# An antibody Fv against a bacterial transcriptional regulator

The target is a transcriptional regulator from Gammaproteobacteria, or possibly one domain of it: MLQLIDEQDTQQAFAEYLKTKRKQAKLSREKLAVKSGVPAPTIKKFENTGQISLRQFLLLWLSLDNIS

The starting Fv, with heavy chain (HC) and light chain (LC) each numbered sequentially: VH: QVQLVESGPALVKPTQTLTLTCSFSGFSLSGLGMGVSWIRQPPGKALEWLALIDSSDRKYYSSSLKTRLTISKDTSKSQVVLTMTNMDPVDTATYYCARAQVFEFVNLIIFDLWGRGTLVTVSS VL: QPVLTQPPSASGTPGQRVTISCSGSSSNLGNAIVSWYQQVPGTAPKLLIYGNDIRASGVPDRFSGSKSATSASLAISGLQSEDEADYYCAAVWRGGTLYAVFGGGTKLTVL

A model of the two together, with the target as the first chain:
């Protein structure tokens, strides 16, 4: 278990995970923006680059985690 | 339906080992950062965190109780099991299991869904 | 292990604003991220605030959270009778592995 995972790699893993969850829920970025309160351009930047504030990350995460 | 349900209630004698099972449905313990935690509450007293197991089988324990606690999961049964050895009357409490969102990179755990709790009574 | 200290009780009348404090050992929370849980008597706790100041789904906007280096605060404006409950702050630290700590709880009475 000796792998140094830097912050960028961790952010990219979370971005890929949340993008997958969004697509599984059949949500456009615009619909997720309404549900989460995070602007669609911010969601796009996050999904493409992993860059997002902690607050907006938590808003996205909890909006998607309970979708049935 | 997303829910967690604790086994019990239970009556144990001092020195016995308690085994509690959390059965959950409507989510899987396979998502990144997903976990299940145990928290207890003695009657009329504060919440006390006990343990957590995450989707990567990483285990976290209360430092004061870690020698008495073991947490494990059975993903095929959607269950998490807590054992607590050498039970004493002061361990009488309501025991809750809760879904946890674990964010290691910022030292954050959020307990976003709780079971109804189960009473565990320890008396001779 | 860090301790989170809350006043054991708080009270207010309907319509008032009430705050509940949460402070760390030696009045220091550092960079810890605080959550708040509401427990209506006889029920399980539920998540109220996370990430210091973000309301959980379904929580009215009269609930708000804030955090400084020394303390966190839960504020309830427009106090209502259904707000009568126990309130717990929680935070997480690392001492080898992560561990969570709950505050001692605050019993809020609506007069």
């Amino acid at each position: 278990m000796l792998q140094l995972i830097d912050e960028q790699d961790t952010q990219q893993a979370f971005a890929e995970y949340l993008k997958t969850k969004r697509k599984q829920a059949k949500l456009s970025r615009e619909k997720l923006a309404v549900k989460s309160g995070v602007p669609a351009p911010t969601i796009k930047k996050f999904e493409n680059t992993g860059q997002i504030s902690l607050r907006q990350f938590l808003l996205l995460w909890l909006s998607l985690d309970n979708i049935s | 339906q997303v829910q967690l349900v604790e086994s019990g209630p239970a009556l144990v004698k001092p020195t016995q080992t308690l085994t509690l099972t959390c059965s959950f449905s409507g989510f899987s313990l396979s998502g990144l950062g997903m976990g299940v935690s145990w928290i207890r509450q003695p009657p009329g007293k504060a919440l006390e965190w006990l343990a957590l197991i995450d989707s990567s089988d990483r285990k976290y324990y209360s430092s004061s109780l870690k020698t008495r606690l073991t947490i494990s999961k059975d993903t095929s049964k959607s269950q998490v099991v807590l054992t607590m050895t050498n039970m004493d009357p002061v361990d009488t409490a309501t025991y809750y299991c809760a879904r946890a969102q674990v964010f290691e990179f910022v030292n954050l755990i959020i307990f976003d869904l709780w079971g109804r709790g189960t009473l565990v009574t320890v008396s001779s | 292990q860090p301790v989170l200290t809350q006043p054991p009780s708080a009270s207010g009348t309907p319509g008032q604003r009430v705050t509940i404090s949460c402070s760390g050992s030696s009045s220091n929370l550092g960079n810890a991220i605080v959550s708040w849980y509401q427990q209506v008597p006889g029920t399980a706790p539920k998540l109220l605030i996370y990430g210091n100041d973000i309301r959980a789904s379904g929580v009215p906007d009269r609930f708000s959270g804030s955090k400084s280096a020394t303390s966190a605060s839960l504020a309830i404006s427009g106090l209502q009778s259904e707000d009568e409950a126990d309130y717990y702050c929680a935070a997480v630290w690392r001492g080898g592995t992560l561990y969570a700590v709950f505050g001692g709880g605050t019993k809020l009475t609506v007069l």

Every structure and binding effect here comes from a prediction model, not a laboratory test.

## Around target L58 and L62

The first variant combines HC R99→H, HC D112→H and LC I54→Q. HC R99 hydrogen-bonds to target N66, HC D112 grazes target L62 and N66, and LC I54 packs against target R55, L58 and L59. Computed against the starting design, the result is negative for binding. No reliable pose emerges, though a shorter hydrogen-bond donor and a polar group beside leucines are both possible costs.

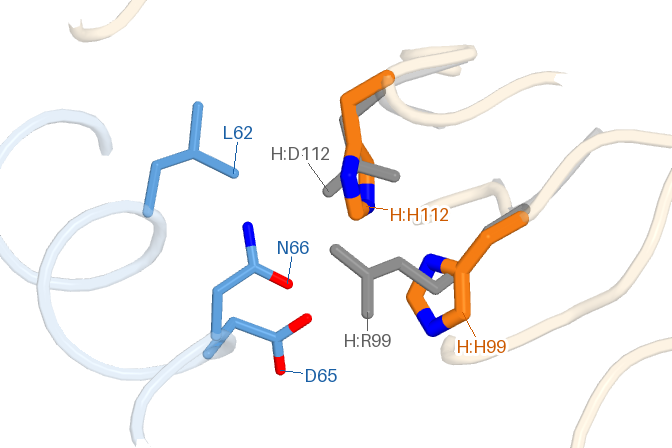
HC D112→H and R99→H overlaid on the earlier pose near target L62, D65 and N66, with old side chains gray, new ones orange and target residues blue. Dashes in these pictures mark polar contacts in a single prediction; the discussion ignores those that don't recur across predictions.

Next come HC S56→N, HC Q101→H and LC G95→D. Only HC Q101 has a steady contact, a hydrogen bond to target W61. Predicted binding is about the same. HC H101 rests on target L62 instead, perhaps an even trade, and HC F103 picks up target F14. The starting design remains the current lead.

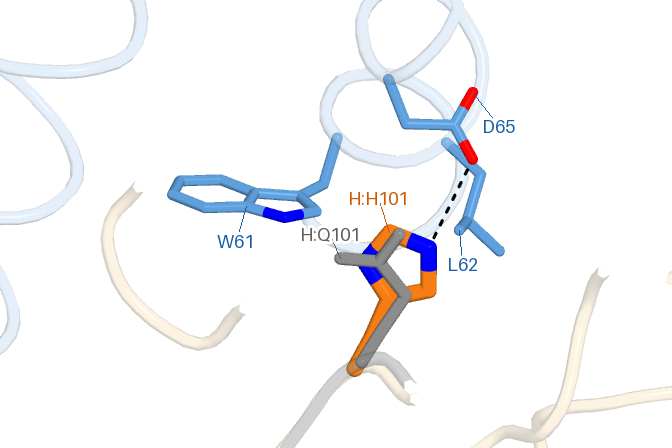
HC Q101→H with target W61, L62 and D65.

LC Y50→V and G51→W change a framework tyrosine lying on target L58 and L62 and a glycine that brushes L58. The modelled complex binds far less tightly than the current lead. Its pose is uncertain, but valine may cover the leucines poorly, and tryptophan may not fit where glycine sat.

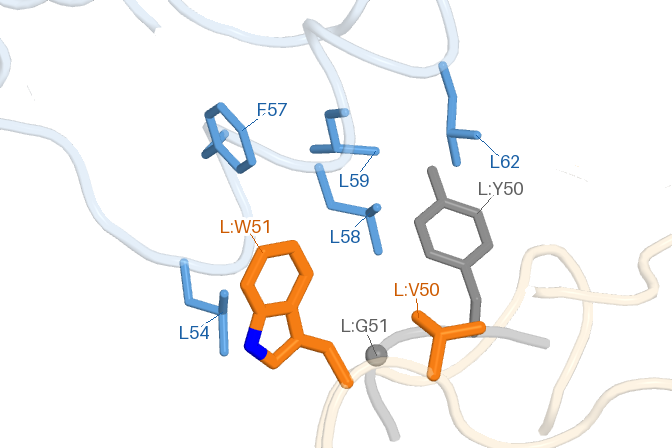
LC Y50→V and G51→W with target L54, F57, L58, L59 and L62.

## CDR-H3 and the target's aromatic patch

HC Q101→T and F103→M replace the hydrogen-bond partner of target W61 and a ring set against target F57, L58 and W61. The predicted interface is plausibly less stable. Without a dependable pose, threonine's shorter reach and the missing ring are only candidate explanations.

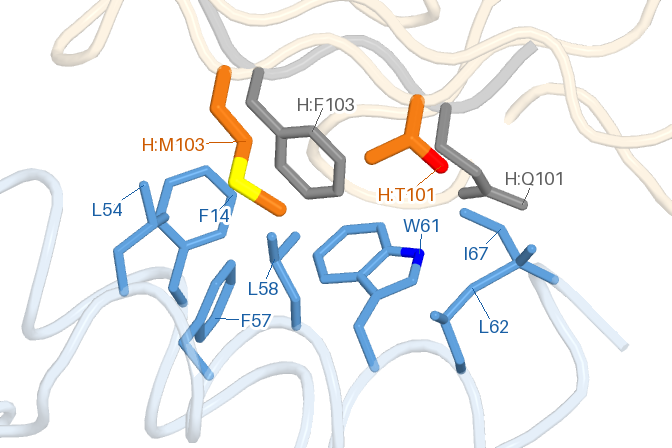
HC F103→M and Q101→T with target residues including F57, L58, W61 and L62.

Another variant pairs HC F103→I and F105→I with LC D53→A. Besides the HC F103 contacts, this involves HC F105 on target T10, F14 and F57, and the LC D53 salt bridge to target R55. The computed effect on binding is negative. The model cannot place the complex with confidence, so lost aromatic surface and lost charge cannot be told apart.

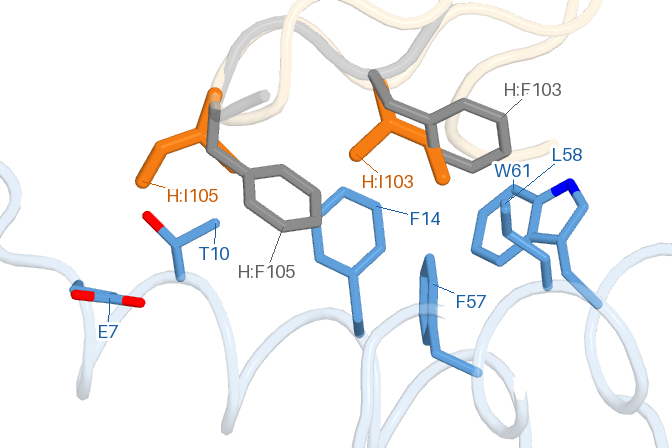
HC F103→I and F105→I overlaid on the earlier pose, with target residues including F14, F57, L58 and W61.

HC G31→D, L32→M and F105→W follow. HC G31 skims target Y17, HC L32 sits against target F14, Y17 and W61, and HC F105 covers target T10, F14 and F57. Predicted binding is stronger, and all three substitutions enter the current lead. HC M32 adds target A13, W105 adds target E7, and F103 reaches target F14, while D31 still only skims. Fuller coverage of the aromatic patch is a reasonable explanation, though credit stays with the group.

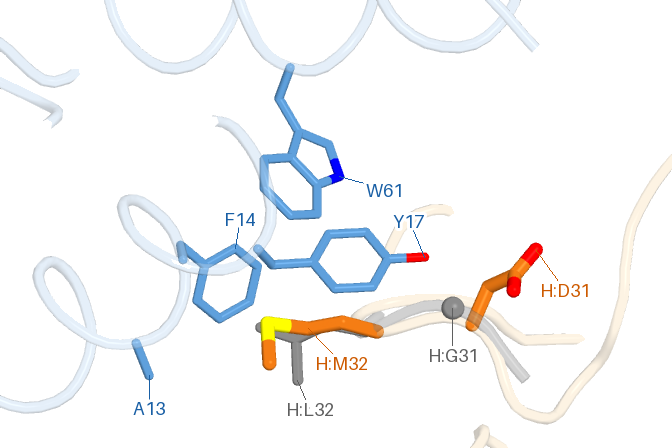
HC L32→M and G31→D with target A13, F14, Y17 and W61.

HC F103→M now appears with LC S57→N. The phenylalanine touches target F14, F57, L58 and W61, and the serine just reaches target N66. This complex is predicted to bind less tightly than the current lead. HC M103 loses target F14, HC Q101 gains packing on target W61, and LC N57 stays marginal. A flat ring probably fills this aromatic site better than a flexible chain.

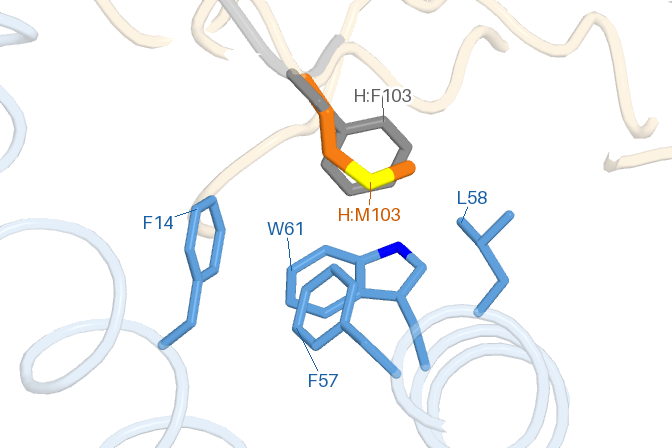
HC F103→M with target F14, F57, L58 and W61.

## CDR-H1 and its neighbors

HC M32→L and Q101→H alter the methionine on target A13, F14, Y17 and W61 and a glutamine now resting on target L62. The modelled interface is plausibly more stable, and this becomes the current lead. HC L32 gives up target W61, but HC H101 hydrogen-bonds to it while packing on target L62 and D65. A polar ring can do both jobs, although the earlier neutral result with histidine suggests that context matters.

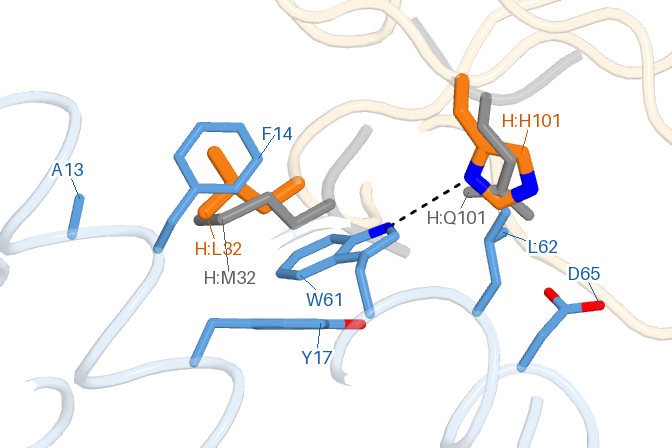
HC M32→L and Q101→H with target A13, F14, Y17, W61, L62 and D65.

HC G33→L and S56→N modify a glycine barely reaching target F14 and a serine with no steady contact. Computed against the current lead, the pair is positive for binding and is carried forward. HC L33 packs on target F14 and W61, and HC N56 grazes target M1 and L2. Leucine likely fills empty hydrophobic space, outweighing the loss of HC F103's contact with target F14 and HC W105's with target T10.

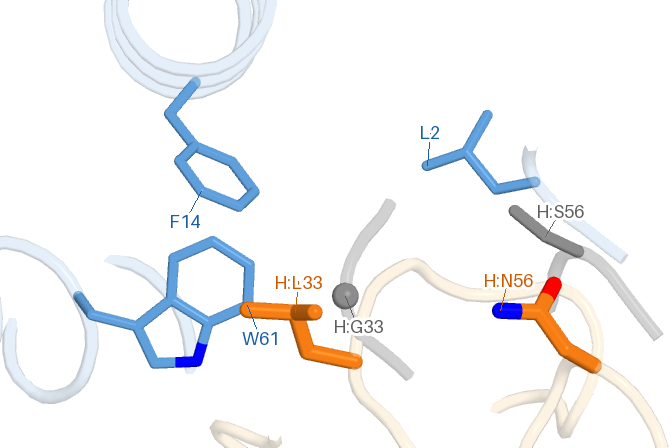
HC G33→L and S56→N with target L2, F14 and W61.

Next are HC D31→G, L32→M and W105→F. Here HC D31 has no steady partner, L32 touches target F14, Y17 and W61, and W105 touches target F14 and F57. Binding is predicted to be weaker. HC G31 brushes target Y17, M32 loses target W61, and F105 loses target F57, so thinner aromatic packing may be responsible.

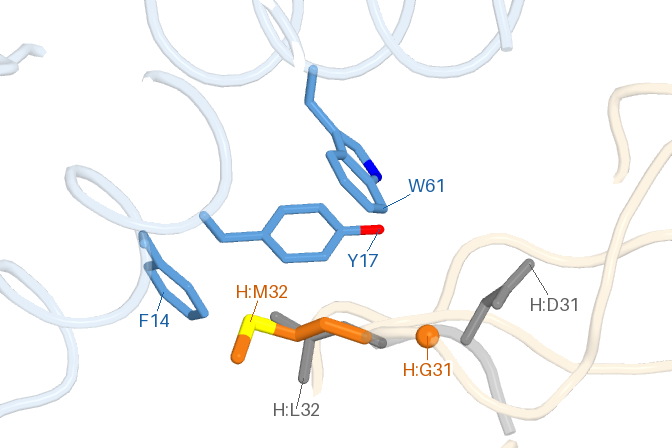
HC L32→M and D31→G with target F14, Y17 and W61.

HC D31→G, Y60→F and N107→D all change residues without steady target contacts. The modelled complex binds less tightly than the current lead. HC G31 grazes target Y17, and the other two remain out of contact. Near target D65, a salt bridge from HC R99 disappears, but so does a like-charge approach by HC D112. The contacts offer no clear explanation.

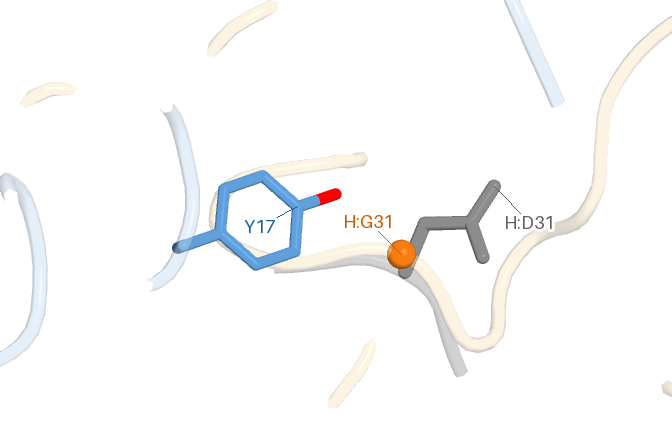
HC D31→G with target Y17.

## The light chain near target R55

LC Y50→F and I54→Q change the tyrosine on target L58 and L62 and the isoleucine now on target R55 and L59. The predicted interface is plausibly far less stable. Yet both positions keep their partners, and LC F50 adds target L59. The contact pattern does not explain the drop, though burying glutamine's amide against leucine, or losing the hydroxyl, could be costly.

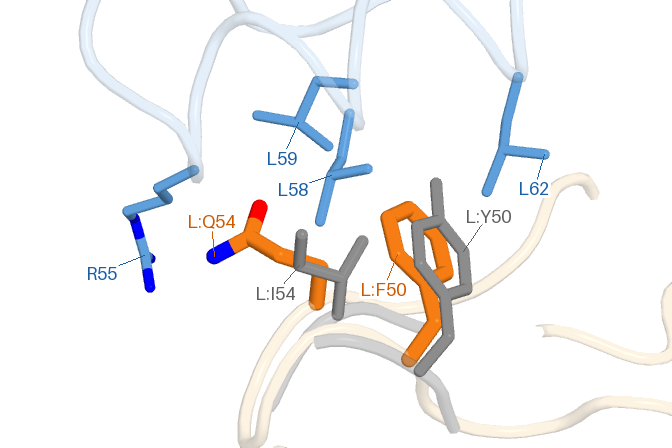
LC Y50→F and I54→Q with target R55, L58, L59 and L62.

HC L32→V joins LC D53→W and I54→Y. The original residues supply packing on target F14, Y17 and W61, the salt bridge to target R55, and packing on target R55 and L59, respectively. The computed outcome is strongly negative for binding. No trustworthy pose results. Adjacent bulky rings may crowd target R55 while removing its charge partner, and valine may be too short.

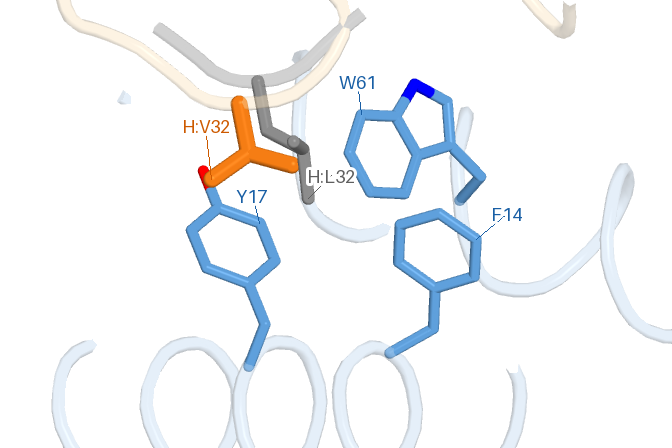
HC L32→V with target F14, Y17 and W61.

## The heavy chain around target F14

HC D31→G and L32→M are tried as a pair, replacing an aspartate with no steady contact and the leucine on target F14, Y17 and W61. Predicted binding is stronger, making this the current lead. HC M32 keeps those partners, G31 grazes target Y17, and L33 gains target F57. HC F27 packs on target S68 and HC S28 forms a backbone hydrogen bond with it, while HC R99, H101 and D112 leave target D65. The loop may be settling into a better position. The earlier variant with this pair differed only by HC W105→F, which isolates that substitution as harmful in the model.

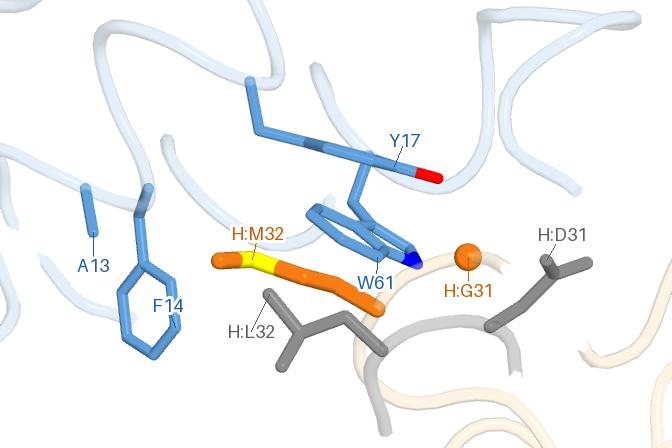
HC L32→M and D31→G with target A13, F14, Y17 and W61.

HC L33→A and W105→F come with LC W93→F. HC L33 touches target F14, F57 and W61, HC W105 touches target F14 and F57, and LC W93 has no steady contact. The complex is expected to bind less tightly than the current lead. Both smaller HC residues lose target F57, and the HC S28 hydrogen bond goes. New contacts from HC F105 to target T10 and HC F103 to target F14 apparently do not compensate.

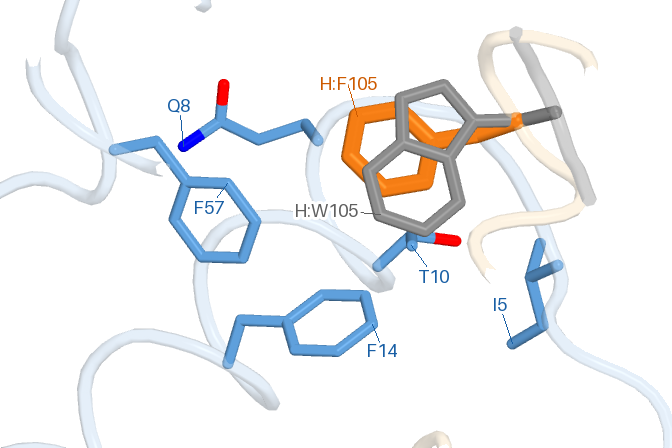
HC W105→F with target I5, Q8, T10, F14 and F57.

HC W105→F and LC W93→F are also tried with HC L33 intact, again replacing the ring on target F14 and F57 and one without steady contact. The modelled interface is plausibly far less stable. HC F105 keeps both partners, but HC F27, S28 and M34 lose target S68, while HC R99 and H101 regain target N66 and D65, respectively. Tryptophan's bulk may help position the neighboring loop. Since keeping leucine fares worse, the previous decline cannot be pinned on HC L33→A.

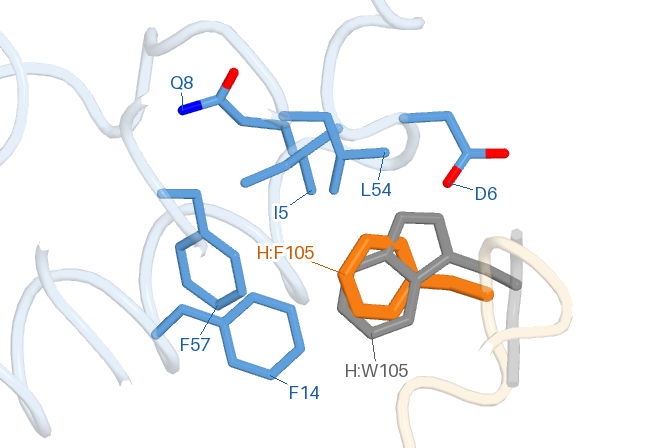
HC W105→F with target residues including F14, L54 and F57.

## What this target wants

The best design overall carries HC L32→M, G33→L, S56→N, Q101→H and F105→W. It has a confidently modelled interface and is predicted to bind far better than the start: VH: QVQLVESGPALVKPTQTLTLTCSFSGFSLSGMLMGVSWIRQPPGKALEWLALIDSNDRKYYSSSLKTRLTISKDTSKSQVVLTMTNMDPVDTATYYCARAHVFEWVNLIIFDLWGRGTLVTVSS VL: QPVLTQPPSASGTPGQRVTISCSGSSSNLGNAIVSWYQQVPGTAPKLLIYGNDIRASGVPDRFSGSKSATSASLAISGLQSEDEADYYCAAVWRGGTLYAVFGGGTKLTVL

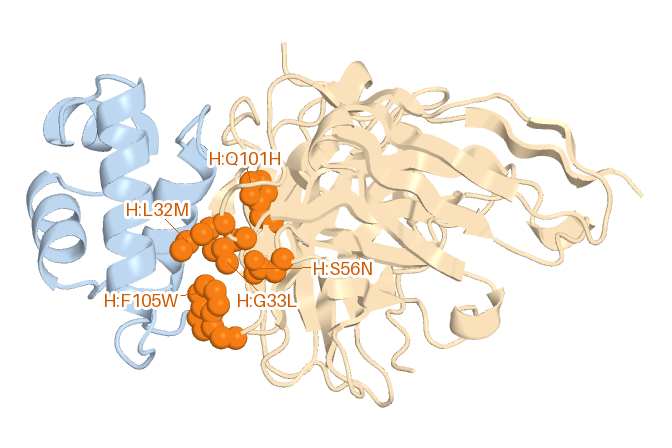
The whole final complex, with the target pale blue, the binder pale orange and side chains that differ from the start as orange spheres.

The predictions favor generous hydrophobic coverage of target F14, Y17, F57 and W61. That means phenylalanine at HC 103, tryptophan at HC 105, methionine or leucine at HC 32 depending on its neighbors, and probably leucine at HC 33. HC V106, L108 and I110, never varied, cover target L54, L58 and L62.

At the edges, the favored design uses HC H101 to hydrogen-bond to target W61, with HC R99 and the CDR-H1 backbone holding target S68. It keeps LC Y50 on the target's leucines, acidic LC D53 opposite target R55, and aliphatic LC I54 on target L59.

The predictions argue against shrinking HC W105, removing the HC F103 ring, or disturbing LC 50, 53 and 54. Only the first is isolated by a direct comparison; the other warnings rest on substitutions made in groups.